User: Which surface of the target does the binder cover? The target is a phosphoesterase from Anaerococcus, possibly a single domain of it, and the binder is an 85-residue minibinder.

Target sequence: MKVLVVSDTHGYVDDVLKFLNTNKVNLIIHAGDFSEDALKIKSISGIKTLRVKGNNDYLDNTSPDQRIINIYNHRILLVHGHKENVYYSKNSLIDKAIENECEMVIFGHTHTYCEDYDENFNIILLNPGSVSLPRDMIKSMAMIEINDYIKIKKICIN

Starting binder: MKEKLIEILVILEEGINRYYFRVPEDATDEEILERGKEILRQILRALEDEVVEEALVRVNGEWVRVPFKELFPDGDYEFLFKRVR

Here is the predicted structure of the unmutated complex.
């Protein structure tokens, strides 16, 4: 199963849609800012899109603040990261993953790509960065391929 | 007036969604549950391609299951069990 992971699109979805024109995916995960962009991607692409509220999604009354996503036997936590203080540390993300028995956390907020692994608790941490407003100078998304294990590939947009 | 956060869970076949909403700090259990039902109606009608198993509101520290018939008394809730192609 191929999953495209995006975050912090901030009203700009053109590069996501361009990627989807030439790359088949089964599912899209949007980590917030703006949850409305996830609706637009779903509407245009027709691909199932899971979303959460970001810190700028004040008027969204229908997106969840947090999700647990089950794909096969893989349990994945999805949050935007603003309530978890992810600029400060990843500790709250790890704590929430343990509490919810998740092996992976997908988050956003920082506009910086992060692919990390907590060896103490065997938790994967993924931030796809921002496809539109990167703070690490590179527009990015992530592709995850899920079967018996999770494989992550960074997607850079020039 | 001071407010407090109340939790909603929607249990899906493929996951769990958590939502927060605000109520006055002095809201009664009944006011919290009725507000939670109002929000659940909006949330559940906005879901697509997801099969809903349960809906719950956190009331006074305990999870209260909300039957779909209480949310949609005219029986118009089959959309919660339909998977889009």
């Amino acid at each position: 199963m191929k999953v495209l992971v995006v975050s912090d699109t901030h009203g700009y979805v053109d590069d996501v849609l361009k990627f989807l024109n030439t790359n088949k995916v089964n599912l899209i995960i949007h980590a917030g800012d703006f949850s409305e962009d996830a609706l637009k991607i779903k509407s245009i692409s027709g691909i199932k899109t899971l979303r959460v509220k970001g810190n700028n999604d004040y008027l969204d009354n229908t997106s969840p603040d947090q999700r647990i996503i089950n794909i096969y036997n893989h349990r994945i936590l999805l949050v935007h990261g603003h309530k978890e203080n992810v600029y400060y540390s990843k500790n709250s993300l790890i704590d929430k993953a343990i509490e919810n028995e998740c092996e992976m956390v997908i988050f956003g907020h920082t506009h910086t790509y992060c692919e990390d692994y907590d060896e103490n608790f065997n938790i994967i941490l993924l931030n796809p960065g921002s496809v539109s407003l990167p703070r690490d100078m590179i527009k990015s998304m992530a592709m995850i391929e899920i079967n018996d294990y999770i494989k992550i590939k960074k997607i850079c947009i020039n | 007036m001071k407010e407090k956060l109340i939790e909603i869970l929607v249990i899906l076949e493929e996951g769990i969604n958590r939502y927060y909403f605000r109520v006055p700090e002095d809201a009664t259990d009944e006011e919290i549950l009725e507000r939670g039902k109002e929000i659940l109606r909006q949330i559940l009608r906005a879901l697509e391609d997801e099969v809903v198993e349960e809906a719950l509101v956190r009331v006074n520290g305990e999870w209260v299951r909300v039957p779909f018939k209480e949310l949609f008394p005219d029986g118009d809730y089959e959309f919660l069990f339909k998977r889009v192609r």

Expert: It covers the target's strand from Asp65 to Asn70, the loop just before it, and nearby Lys42 and Lys48. The binder's second strand pairs with that target strand through backbone hydrogen bonds, its first helix meets the loop, and an acidic binder loop faces the target's Lys42, Lys48 and Arg67. All structures and binding outcomes here are computed, not measured.

User: How does the I16S mutant compare with the starting design in affinity?

Expert: Its predicted affinity is a close match. The binder's Ile16, on the second strand, rests against the target's Ile68 and shares a backbone hydrogen bond with it. Serine keeps the bond and loses the hydrophobic contact, which therefore seems dispensable. The starting design remains the best design so far.

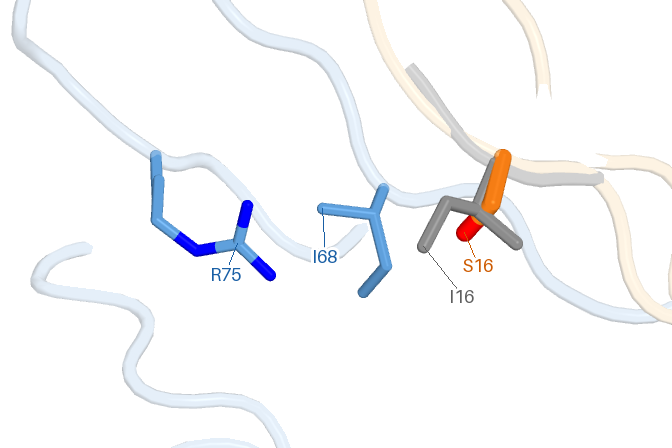
I16S beside the target's Ile68 and Arg75, with the old side chain gray, the new one orange and target residues blue. Here and below, any dashes link polar atoms that lie close in one sampled model; the text counts only contacts that most of the models share.

User: Does A46L bring stronger binding?

Expert: No, predicted binding weakens. On the binder's first helix, leucine touches the target's Thr62 just as alanine does. The binder's Ile43 now reaches Thr62 too, but its Asp49 loses a salt bridge to the target's Lys42. The extra bulk may shift the helix and the loop after it.

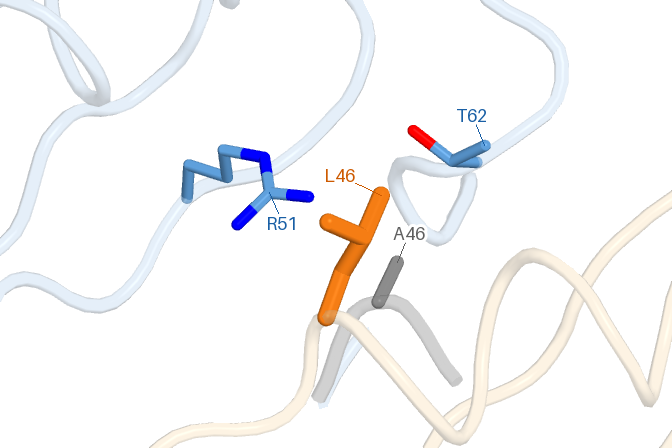
A46L with the target's Arg51 and Thr62.

User: Is binding better after I16Y, Y19S and Q42W together, or not?

Expert: It's predicted to be far worse. The binder's Tyr16 keeps the Ile68 contacts and adds a hydrogen bond to the target's Asn100. On the helix, Trp42 and Ile43 settle against the target's Asn61 and Thr62, respectively. But Ser19, on the binder's strand, only grazes the target's Ser63 and Pro64, which tyrosine covers. Losing that ring is a plausible cause, though the swaps can't be separated.

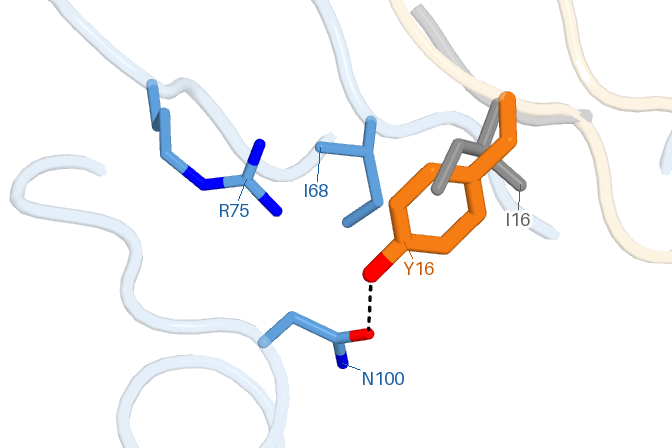
I16Y with the target's Ile68, Arg75 and Asn100.

User: How does K82E compare with the best design so far?

Expert: The two are predicted to bind about equally. Position 82 lies in a loop near the binder's end, where neither charge makes lasting contact with the target.

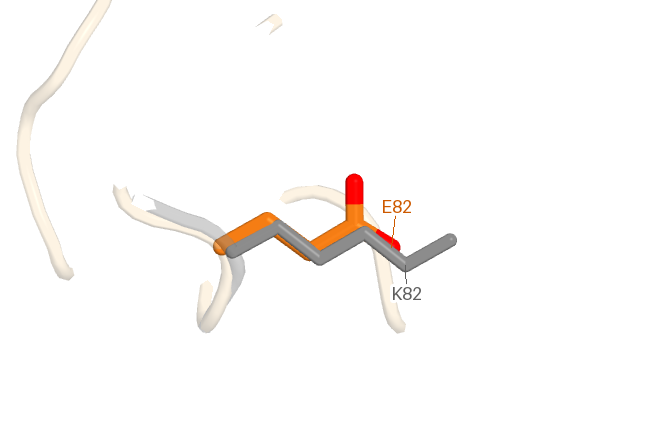
K82E, with no target residue close enough to draw.

User: Do I16L, Y20H and E50Q together strengthen binding?

Expert: No, the model expects weaker binding. The binder's Leu16 preserves the Ile68 contacts, and His20 trades tyrosine's packing against the target's Asp65 for a hydrogen bond. In the binder's acidic loop, Gln50 reduces a salt bridge with the target's Arg67 to a neutral hydrogen bond, and Asp49 loses its bridge to the target's Lys42. Weaker charge pairing could explain the result, but no swap is isolated.

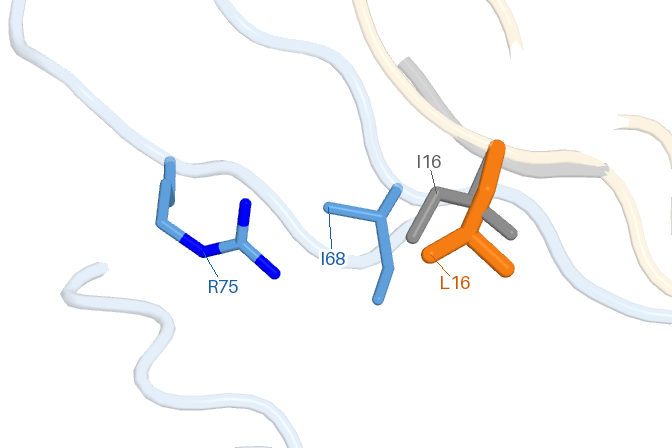
I16L with the target's Ile68 and Arg75.

User: Is binding better with N17D, A46E and E53L?

Expert: The prediction is far worse, and the model cannot place the binder reliably. Before the swaps, the binder's Asn17 lies against the target's Pro64 and Arg67 and hydrogen-bonds to the latter, Ala46 meets Thr62, and Glu53, on the third strand, has no lasting contact. New charges at the two interface positions are the likelier culprits, but there is no dependable structure to check.

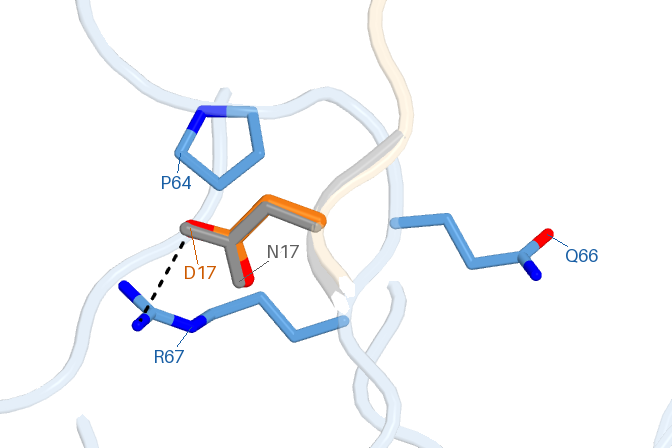
N17D with the target's Pro64, Gln66 and Arg67.

User: Where does V51I stand against the best design so far?

Expert: About level, by prediction. This binder position follows the acidic loop residues, but neither valine nor the slightly larger isoleucine engages the target.

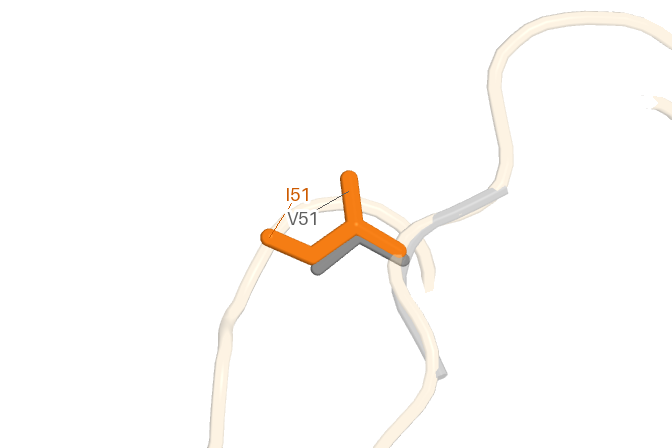
V51I, with no target residue within drawing range.

User: Does T28S give stronger binding?

Expert: No, computed binding stays about the same. The swap removes a methyl group from a binder loop that has no steady hold on the target either way.

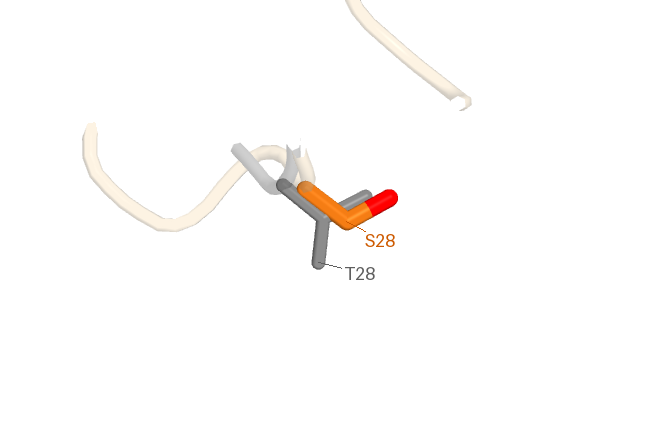
T28S, with no target residue near enough to show.

User: Is binding better after R18I, or not?

Expert: Better, the model predicts, and this mutant becomes the best design so far. Like arginine, the binder's Ile18 makes backbone hydrogen bonds with the target's Asp65 and Gln66 and leans on Gln66, so the contacts don't explain the gain. Isoleucine's branched side chain favors a strand shape and may steady the pairing.

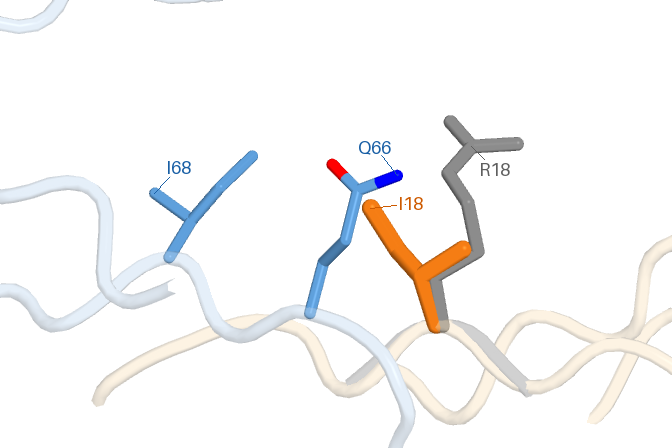
R18I with the target's Gln66 and Ile68.

User: How does a mutant with Q42M, I43D and A46E compare with the R18I design?

Expert: It falls far short in the prediction, and the binder docks differently. These helix positions ordinarily face the target's Asn61 and Thr62. Now the binder's Met42 brushes the target's Tyr149, Asp43 forms a salt bridge with Lys151, and Glu46 sits near the like-charged Glu145. An acidic helix face may suit the original site poorly, though the blame can't be divided.

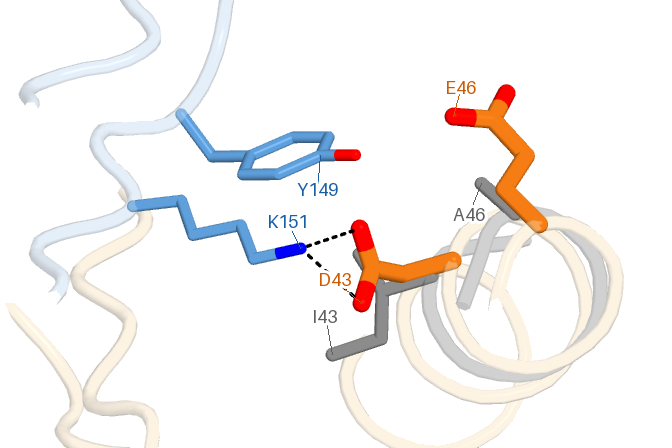
I43D and A46E with the target's Tyr149 and Lys151, the old binder laid onto the new pose.

User: Does Y20S bring stronger binding?

Expert: Yes, stronger binding is predicted, so Y20S joins R18I in the best design so far. The binder's Tyr20 lies against the target's Asp65 and, in the R18I design, hydrogen-bonds to Gln66. Serine gives up both, keeps the backbone bond to Asp65 and adds a side-chain hydrogen bond to it. Histidine also bonds to Asp65 in an earlier, weaker mutant, so serine's small size may matter too.

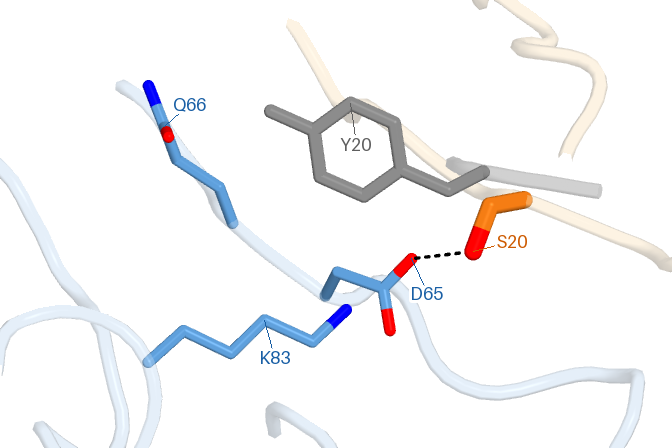
Y20S with the target's Asp65, Gln66 and Lys83.

User: Is binding better after Q42I?

Expert: Not better; it's predicted to be essentially unchanged. Glutamine and isoleucine at this binder helix position both just skim the target's Asn61 and Thr62. The binder's Ile43 gains contact with Thr62, to no evident benefit, and the swap isn't kept.

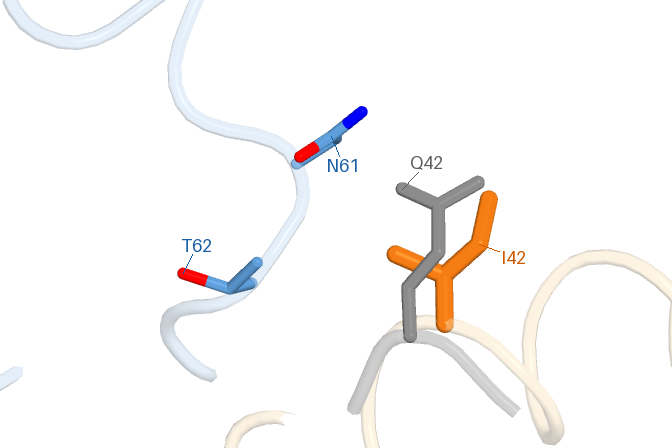
Q42I with the target's Asn61 and Thr62.

User: How do E14D, I16S and I39R together compare with the best design so far?

Expert: They outperform it in the prediction, and all three carry forward. The binder's shorter Asp14 keeps its backbone bond to the target's Asn70 but drops the salt bridge to Lys48 that Glu14 has by this stage. Ser16 again keeps only its backbone bond to Ile68. On the binder's helix, Arg39 lies against the target's Asn61, which isoleucine hardly reaches. That contact may help, and I16S alone is neutral in the starting design, but no single swap can take the credit.

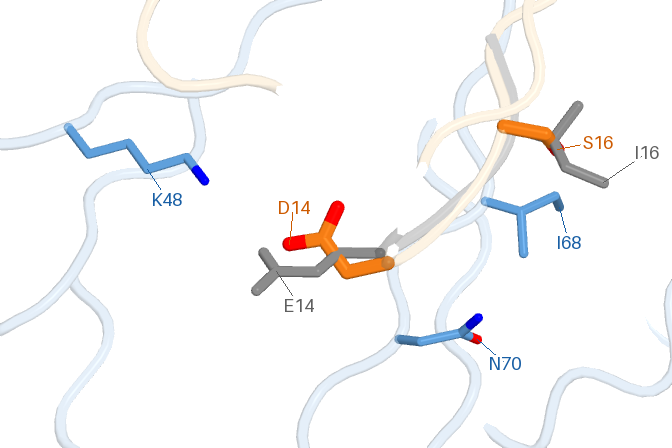
E14D and I16S with the target's Lys48, Ile68 and Asn70.

User: Do S20D, I43N and E48D strengthen binding from there?

Expert: No, modelled binding weakens sharply. The binder's Asp20 gains a salt bridge to the target's Lys83, but puts a negative charge beside Asp65, where serine offers a hydrogen bond. Its Asn43 stays marginal, and its Asp48 still pairs with the target's Lys42. Elsewhere, the binder's Asp49 lets go of the target's Lys48, and Tyr19 loses a contact it has acquired with Thr62. Repulsion from Asp65 is a reasonable suspect among several changes.

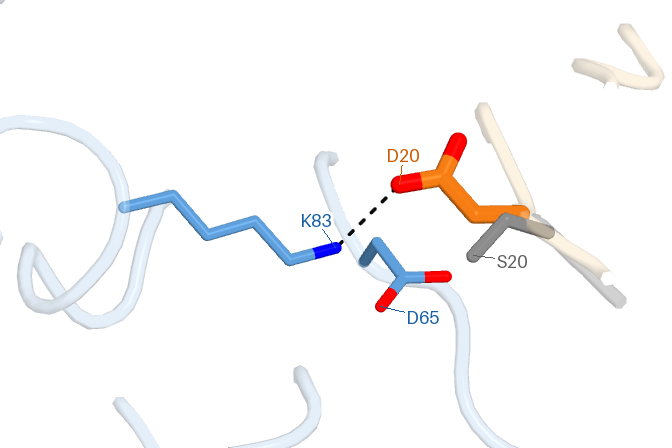
S20D with the target's Asp65 and Lys83.

User: Is binding better after D14R, Y19I and E50W, or not?

Expert: Far worse, by prediction, with no trustworthy docking arrangement. The swaps remove the binder's Tyr19 ring from the target's Thr62, Ser63 and Pro64, take away the acid that pairs with Arg67, and put a positive charge near the target's Lys48. Any of these could contribute.

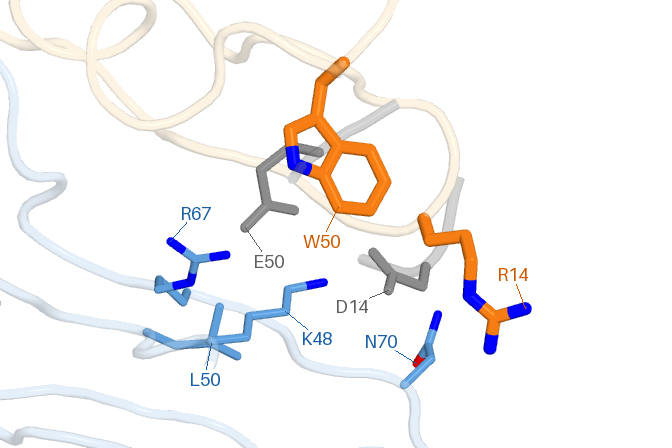
D14R and E50W with the target's Lys48, Leu50, Arg67 and Asn70, the mutant laid onto the earlier design's pose.

User: How does N17Y compare with the best design so far?

Expert: Its predicted affinity falls far short. Tyrosine repeats asparagine's contacts with the target's Pro64 and Arg67, but the surroundings shift. The binder's Tyr19 trades packing against Thr62 for a hydrogen bond to its backbone, Ser20 bonds to the target's Lys83, and Asp49 no longer rests against the target's Lys48. The ring may be too bulky here, though the contacts don't account well for so large a drop.

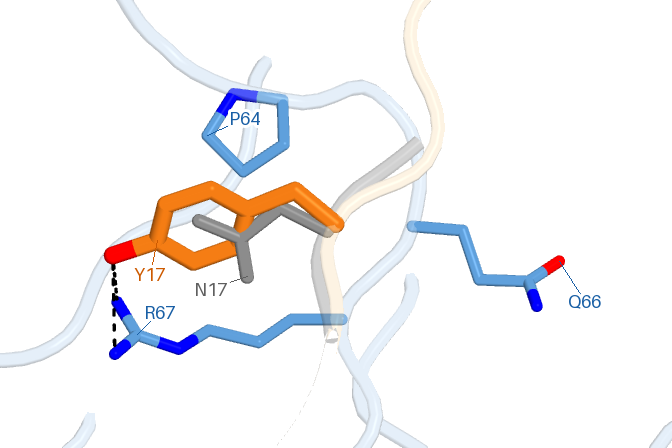
N17Y with the target's Pro64, Gln66 and Arg67.

User: Do E7Q, Q42I and D74G bring stronger binding?

Expert: No, predicted binding is about equal, so they aren't kept. The binder's positions 7, on the first strand, and 74, in a loop, stay clear of the target, and Ile42 again only skims the target's Asn61 and Thr62. The binder's Tyr19 loses its Thr62 contact without apparent cost.

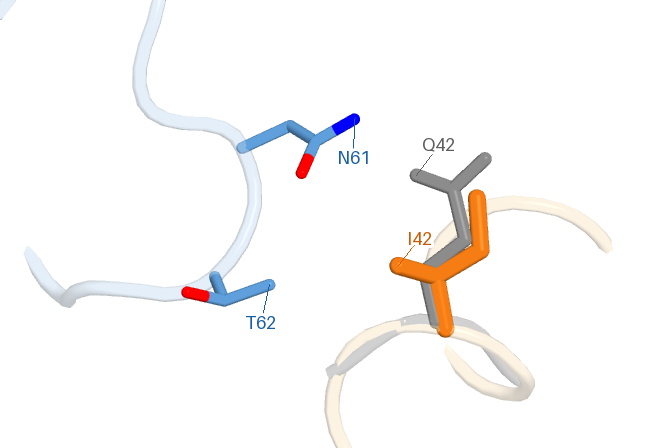
Q42I beside the target's Asn61 and Thr62 in this mutant.

User: Which design is best overall, and what does this target want?

Expert: The best carries E14D, I16S, R18I, Y20S and I39R. It is predicted to bind far better than the start, with a confidently modelled interface.

Final binder: MKEKLIEILVILEDGSNIYSFRVPEDATDEEILERGKERLRQILRALEDEVVEEALVRVNGEWVRVPFKELFPDGDYEFLFKRVR

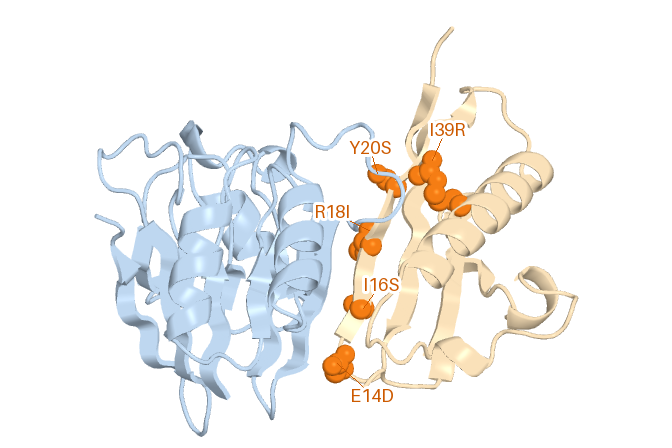
The whole final complex, with the target pale blue, the binder pale orange and side chains that differ from the start as orange spheres.

The predictions favor backbone pairing from binder positions 14, 16, 18 and 20 to the target's Asp65 to Asn70 strand. Serine suffices at 16, isoleucine beats arginine at 18, and a small hydrogen-bond donor suits 20. They favor asparagine over tyrosine at binder position 17, and alanine over leucine at 46, against the target's Thr62.

With less certainty, since the evidence comes from combined swaps, they favor the binder's Tyr19 over the target's Ser63 and Pro64, Arg39 against Asn61, and acids at binder positions 48 and 50 facing the target's Lys42 and Arg67. They suggest avoiding bulk at binder positions 17 and 46 and, more tentatively, negative charge at 17, 20, 43 and 46.